Designing a minibinder for a MaoC family dehydratase domain

The target is the MaoC family dehydratase N-terminal domain-containing protein from Micrococcales.

Target sequence: MAIAQKTVDNDLIDSIRSNIGNARTEDLGVITALDIRRYARASGETNPLYLDREFARSNGYEDIIAPPNMLVSVLTWDEGSSVEQLRVDGTEQAGTLEGVPAEGYRLMGAGEDVTFFDQVYPGDHLTMTTDTRDVWLRESKSGPMAIAKVLRTYFANGHKVLESTQTFLIR

Starting binder sequence: MRRPFNLGEFDDDDYYVTIDAEEDDDGDLYVYAEAYKADDDDDDDAEFRFTLKKTDDGPTARLSPSGLGPIFNSIIDLILKLFR

In silico complex, binder last:
């Protein structure tokens, strides 16, 4: 039996807002050369910077580098389907926003602004900090919805390598 | 205010990609790549966007959306290398 959908209201907004300013950090572990090569091949990357250490070194890098989108795709890319299929399913993004109950709402990704600061190398210890930046109610023709902005910041050995601001739509 | 200028356009089966640049009043260069779904005639929001900005901490690139086109990683690595 399908779970009945709840209406977005100020109680949901307040639940999400309670997380603003309460950033949390996750330990993502150590990225390996094998992780990088597997990701590059699975995503169709043929650029030797991600696959061939000698090529990368001849281009001024210490080792192969992680493809820039590797950390971004943890949120959306590695589903193996077209972006359209990901959007239709919607459920692929349900576990990434604190304050939203597990059932009763549809959580959808609506875009992601990413700033890249530096490359990631094999052996780097990755951490990620999540910080809810804003949430507000928006009226639409199909009823009220919530818009949330979430900042994620990625560090390699304590050095910032990427920032992501993701917009969520909640119905 | 500096005027944006086009660096190029790219079209594939799933996306139409534009690449533009502009320099702000502080001299920071912004490079914008936007990807739109090729079969979504009514949606003028980009599925993918990134921005490069030179900062005090070194070169950066900024990107939105969640979807990624076939040239994304190559553009980011090129821009990071140019501003390194």
């Amino acid at each position: 039996m399908a779970i009945a959908q709840k209406t977005v209201d100020n109680d949901l907004i307040d639940s999400i807002r309670s997380n603003i300013g309460n950033a949390r950090t996750e330990d993502l572990g150590v990225i390996t050369a094998l992780d990088i090569r597997r990701y590059a091949r699975a995503s169709g990357e043929t650029n030797p910077l991600y696959l061939d250490r000698e090529f990368a070194r001849s281009n001024g890098y210490e080792d192969i580098i992680a493809p820039p989108n590797m950390l971004v795709s943890v949120l959306t890319w590695d589903e193996g389907s077209s972006v359209e299929q990901l959007r239709v399913d919607g459920t692929e993004q349900a576990g990434t926003l604190e304050g939203v109950p597990a059932e009763g709402y549809r959580l959808m990704g609506a875009g992601e602004d990413v700033t890249f600061f530096d490359q990631v190398y094999p052996g780097d210890h990755l951490t990620m900090t999540t910080d809810t930046r804003d949430v507000w109610l928006r009226e639409s023709k199909s009823g009220p919805m919530a818009i949330a902005k979430v900042l994620r910041t990625y560090f390699a050995n304590g050095h910032k390598v990427l920032e992501s601001t993701q917009t969520f739509l909640i119905r | 205010m500096r005027r944006p200028f086009n660096l190029g356009e790219f079209d594939d089966d799933d996306y139409y990609v534009t690449i533009d640049a502009e320099e702000d009043d502080d001299g920071d260069l912004y490079v914008y790549a936007e990807a739109y779904k090729a079969d979504d005639d009514d949606d003028d929001d980009a599925e993918f966007r990134f921005t490069l900005k030179k900062t005090d901490d070194g070169p950066t690139a900024r990107l939105s959306p969640s979807g990624l086109g076939p040239i994304f990683n190559s553009i980011i690595d090129l821009i990071l290398k140019l501003f390194r």

Nothing here is measured in a lab: the structures and outcomes are all computed predictions.

The first candidate is Ala61Ser, in the binder's fifth strand. The starting design has no reliable placement on the target, so the alanine has no contacts to report. Relative to the start, predicted affinity is lowered. The serine version finds no dependable pose either, which leaves the drop unexplained. The start remains the working design.

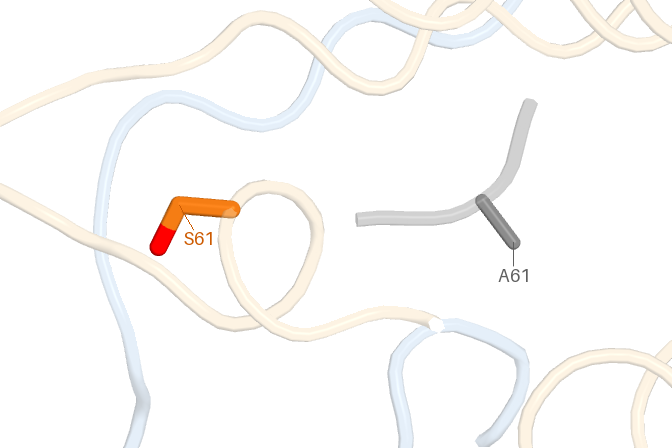
Ala61Ser, with the old side chain in gray and the new one in orange; target residues, blue in these close-ups, are too distant to appear here. The close-ups each come from a single predicted structure, whose polar contacts are dashed; the text goes by what most predictions agree on, which may be fewer bonds.

Next is Leu63Met, in the loop after that strand, where the leucine has no known partner. The mutation renders the binder no more or less sticky in the prediction. Its placement is still uncertain, so this exchange of greasy side chains teaches little and is set aside.

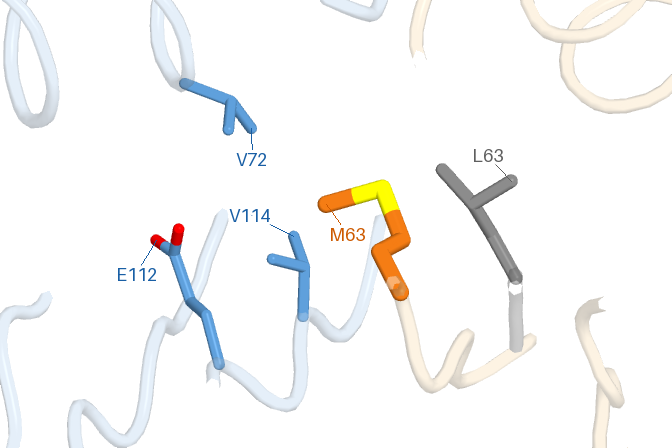
Leu63Met, shown with target Val72, Glu112 and Val114.

Leu68Asp+Asn73Ser changes a loop residue and a helix residue, neither with established contacts. The binder is expected to end up binding worse. With the pose still unresolved and two mutations made at once, neither can be singled out, and both are dropped.

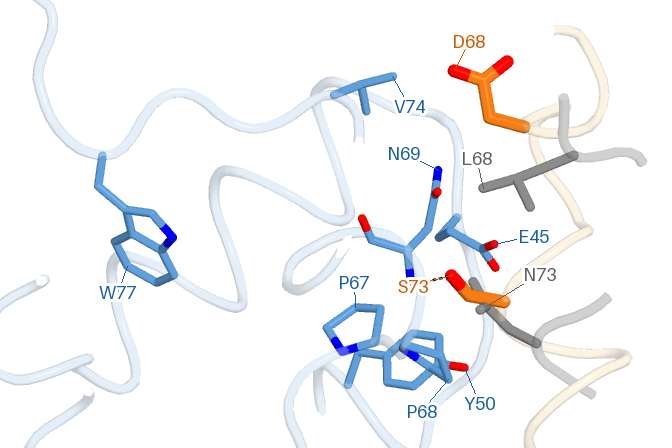
Leu68Asp+Asn73Ser, with target residues including Glu45, Tyr50, Pro68 and Asn69.

Ala61Val+Leu80Met pairs a strand mutation with one late in the helix, again at positions without known partners. Against the working design, it is predicted to be better. A pose now emerges: binder Val61 makes a backbone-to-backbone hydrogen bond with target Val114, and binder Met80 rests against target Phe116 and Asp118. Valine favors strands and may help the two proteins pair strand to strand, while flexible methionine suits an aromatic neighbor. Either or both could be responsible, and the pair enters the working design.

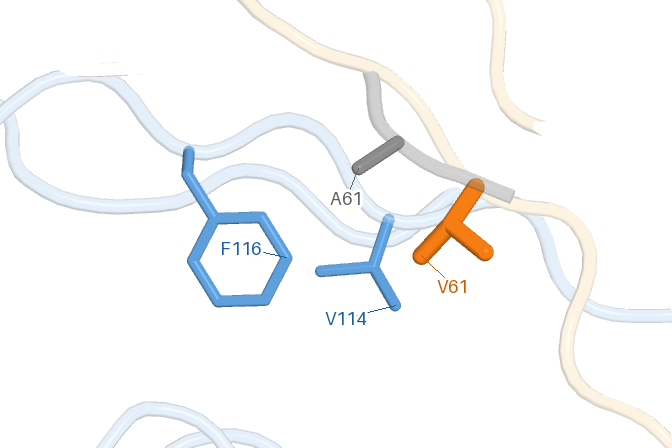
Ala61Val beside target Val114 and Phe116.

Consider Pro59Leu, in the same strand. The proline lies against target Phe116 and shares a backbone hydrogen bond with it. Relative to the working design, predicted affinity is raised sharply. Leucine keeps the hydrogen bond but not the packing, and the gains appear elsewhere. Binder Asp77 meets target Tyr50, binder Met80 trades target Asp118 for Phe117, and binder Arg84 hydrogen-bonds to the backbone of target Gly60. Proline fits poorly in a regular strand, so removing it plausibly lets strand and helix settle together. Leu59 is carried forward.

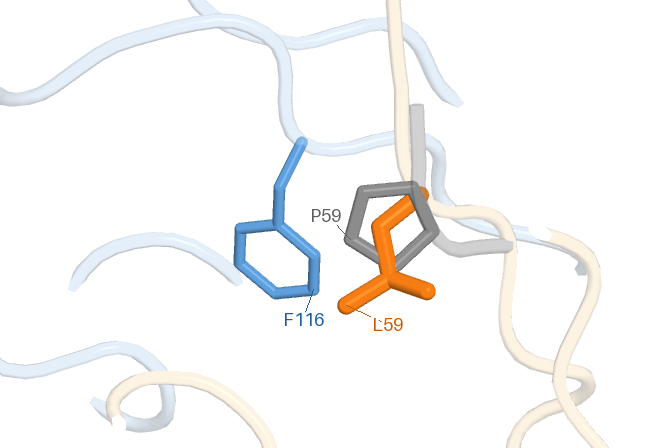
Pro59Leu next to target Phe116.

Ser74Asp puts a negative charge on the helix, replacing a serine with no lasting target contact. It leaves the modelled binder about as sticky as before. The aspartate hydrogen-bonds to target Asn47 but also sits near the negatively charged target Glu45, and the two effects may cancel. Ser74 stays.

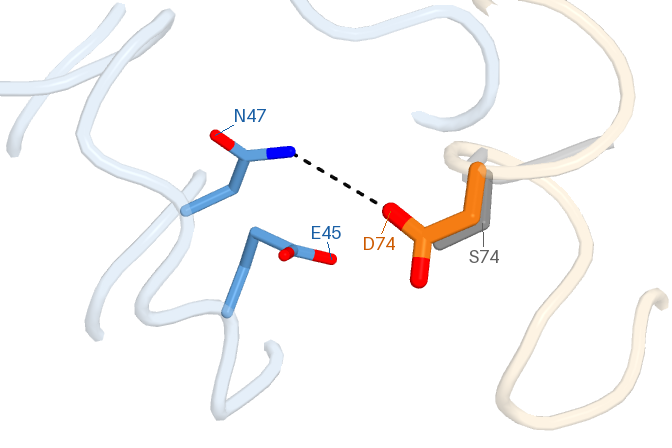
Ser74Asp with target Glu45 and Asn47.

As for Gly58Val, it adds a side chain to a strand position that only grazes target Thr115, Phe116 and Phe117. The binder ends up with much weaker predicted binding. The valine does press against target Thr115 and Phe117, and binder Val61 gains some packing. However, binder Asp57 and Met80 both lose target Phe117, and binder Asp77 loses its packing against target Tyr50. The added bulk probably acts as a wedge, so the glycine is retained.

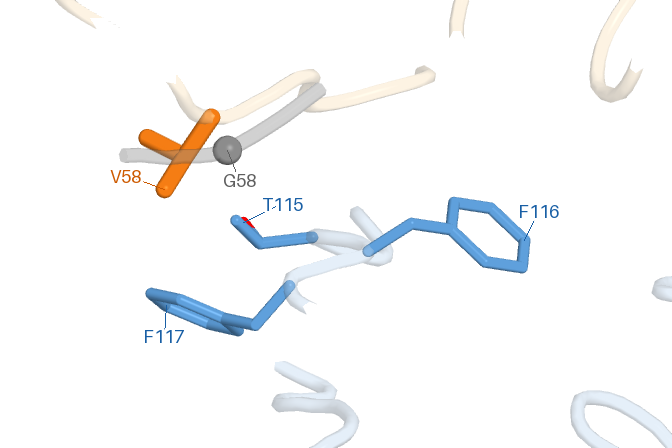
Gly58Val alongside target Thr115, Phe116 and Phe117.

Phe72Val shrinks a helix residue whose ring touches target Pro68, Asn69, Val72 and Phe116. The computed result is far worse than the working design. Valine holds no consistent contact with the target, and binder Leu63 and Leu68 both slip off target Val72. A few new contacts elsewhere do not compensate. The ring appears to fill a largely nonpolar patch that valine is too short to reach, and Phe72 stays.

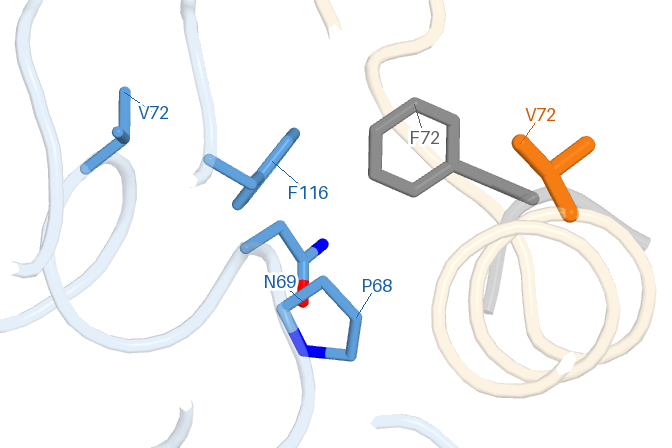
Phe72Val with target Pro68, Asn69, Val72 and Phe116.

One helical turn along comes Ile76Met, where the isoleucine nestles against target Pro68 and Phe116. Predicted affinity falls steeply. Methionine touches the same two residues, but binder Phe72 loses target Phe116, and binder Asp77 no longer packs against target Tyr50 or Pro68. Shape seems to matter as well as greasiness, with the longer side chain perhaps displacing its neighbors. The working design keeps Ile76.

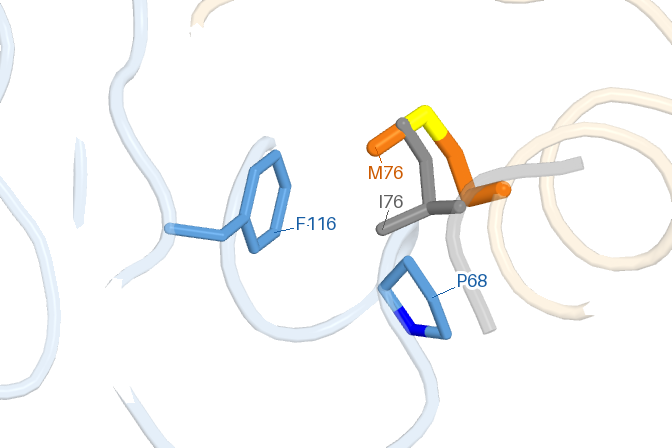
Ile76Met against target Pro68 and Phe116.

Asp43Asn removes a charge from a binder loop residue that has no regular contact with the target. The mutation makes the binder neither more nor less sticky in the model. Asparagine is just as uninvolved, as might be expected away from the interface, and it is not adopted.

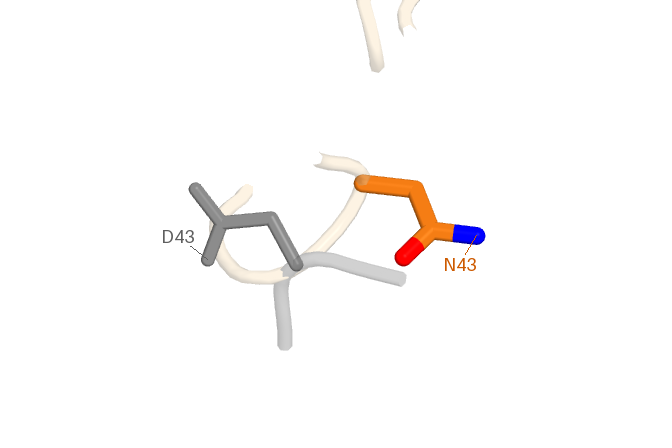
Asp43Asn, with no target residue near enough to draw.

Leu63Pro revisits the loop after the strand. The leucine now touches target Val72, Glu112 and Val114 and shares a backbone hydrogen bond with Glu112. The binder is predicted to end up binding better. Proline gives up target Glu112 but keeps both valines. Further along, the backbone of binder Leu68 gains a hydrogen bond to target Asn69, binder Pro70 meets target Glu45, and binder Asn73 meets target Pro67. The rigid ring may steer the loop so that the helix seats more closely, something the earlier, flexible methionine would be unlikely to do. Pro63 joins the working design.

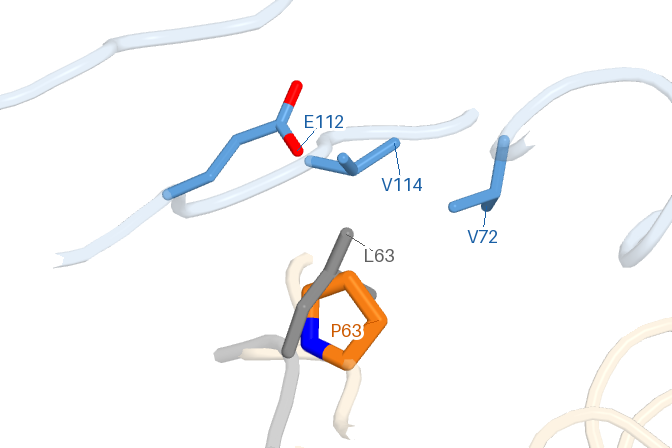
Leu63Pro near target Val72, Glu112 and Val114.

Next door, Arg62Pro replaces an arginine that forms a salt bridge with target Asp113. Compared with the working design, the prediction is much worse. The new proline only brushes target Glu112 and Asp113. Binder Pro63 moves off the two target valines toward Gly111 and Glu112, and binder Leu68 loses its hydrogen bond to target Asn69. The missing charge and a distorted backbone probably both contribute, and the mutation is discarded.

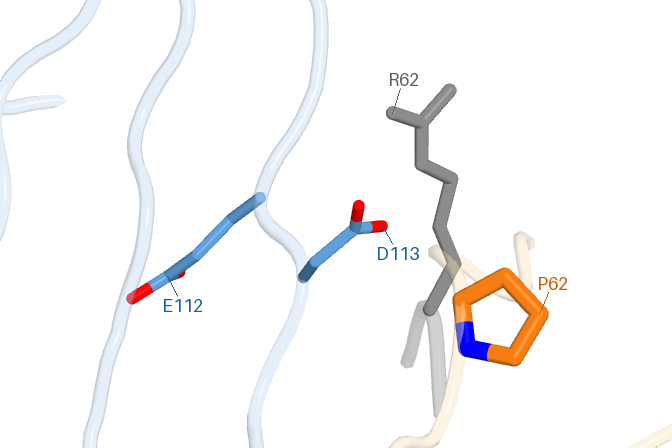
Arg62Pro with target Glu112 and Asp113.

Now consider Asn73Ser on its own. This helix asparagine hydrogen-bonds to target Glu45 and Asn69, including the latter's backbone, and packs among target Tyr50, Pro67, Pro68 and Asn69. Predicted affinity is greatly lowered. Serine preserves those hydrogen bonds and even adds one from its backbone to target Tyr50, but it stops packing against Asn69. Binder Leu68, Pro70 and Phe72 also lose their respective contacts with target Asn69, Glu45 and Val72. Asparagine's length likely lets it bond while leaving its neighbors well placed, so it stays.

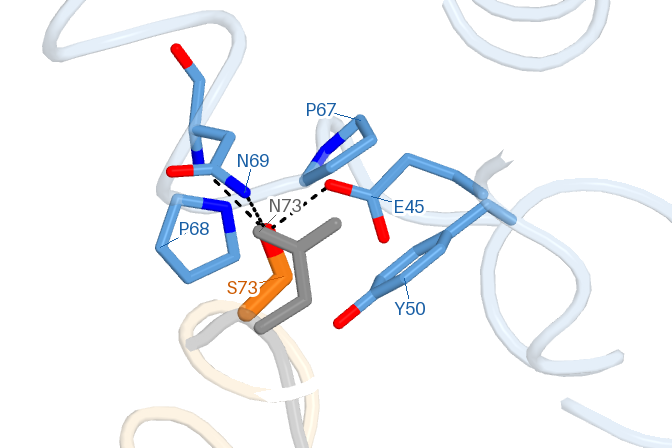
Asn73Ser among target Glu45, Tyr50, Pro67, Pro68 and Asn69.

Arg62Lys offers another replacement for the arginine paired with target Asp113. It renders the binder no more or less sticky, as computed. Lysine maintains the salt bridge, suggesting that either long, positive side chain serves here. The working design retains Arg62.

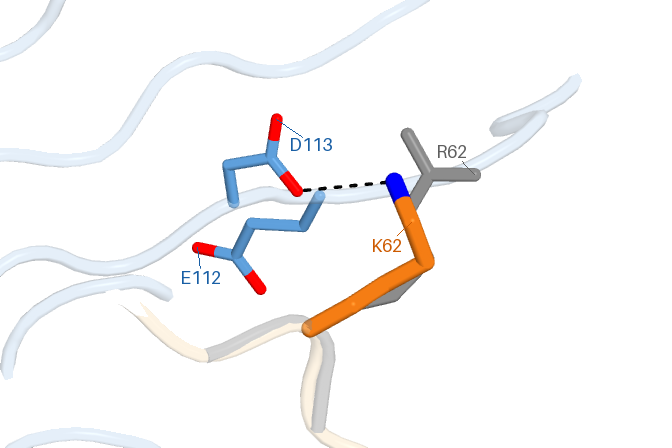
Arg62Lys with target Glu112 and Asp113.

Ile76Thr+Met80Val shortens two helix residues. The isoleucine touches target Pro68 and Phe116, and the methionine touches target Phe116 and Phe117. The binder ends up binding far worse in the prediction, and its pose shifts. Binder Thr76 now contacts target Glu45, Pro68 and Asn69, while binder Val80 lies against target Tyr50, Ile65 and Pro68. Both have left Phe116, and binder Asp77 ends up near the like charge of target Glu45. Losing the hydrophobic grip on the phenylalanines probably lets the helix slide, though the blame cannot be divided between the mutations. Neither is kept.

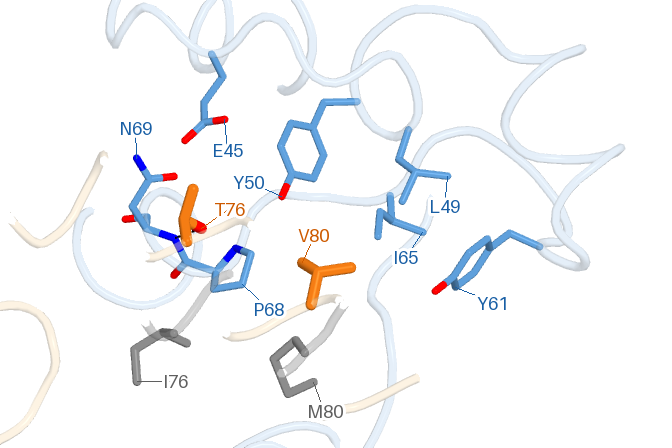
Ile76Thr+Met80Val, with target residues including Glu45, Tyr50, Ile65, Pro68 and Asn69.

The best design overall carries Pro59Leu+Ala61Val+Leu63Pro+Leu80Met. It is predicted to bind far better than the start, and its interface is modelled with confidence.

Final binder sequence: MRRPFNLGEFDDDDYYVTIDAEEDDDGDLYVYAEAYKADDDDDDDAEFRFTLKKTDDGLTVRPSPSGLGPIFNSIIDLIMKLFR

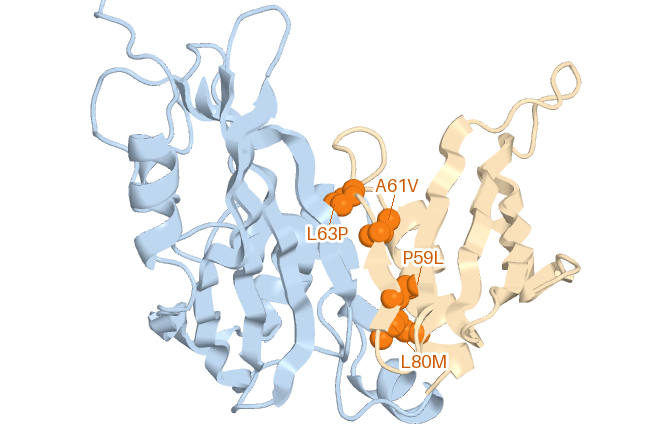
The final complex, with the target in pale blue, the binder in pale orange and the side chains that differ from the start as orange spheres.

For this target, the predictions favor a binder that pairs a strand with target Val114 through Phe116 and lays a helix beside it. Binder Leu59 and Val61 supply the backbone hydrogen bonds, and binder Thr60 bonds to target Thr115. Strand-friendly residues suit 59 and 61, and glycine leaves room at 58. Binder position 62 does well with arginine or lysine facing target Asp113, and 63 with proline against target Val72 and Val114.

On the helix, the predictions favor a large aromatic at 72 and isoleucine at 76, both covering target Pro68 and Phe116, along with methionine at 80 reaching target Phe116 and Phe117. Binder Asn73 provides a close polar fit to target Glu45 and Asn69, and binder Asp77 hydrogen-bonds to target Tyr50. The changes to avoid are added bulk at 58, proline at 59 or 62, shorter side chains at 72 or 73, methionine at 76, and shortening 76 and 80 together.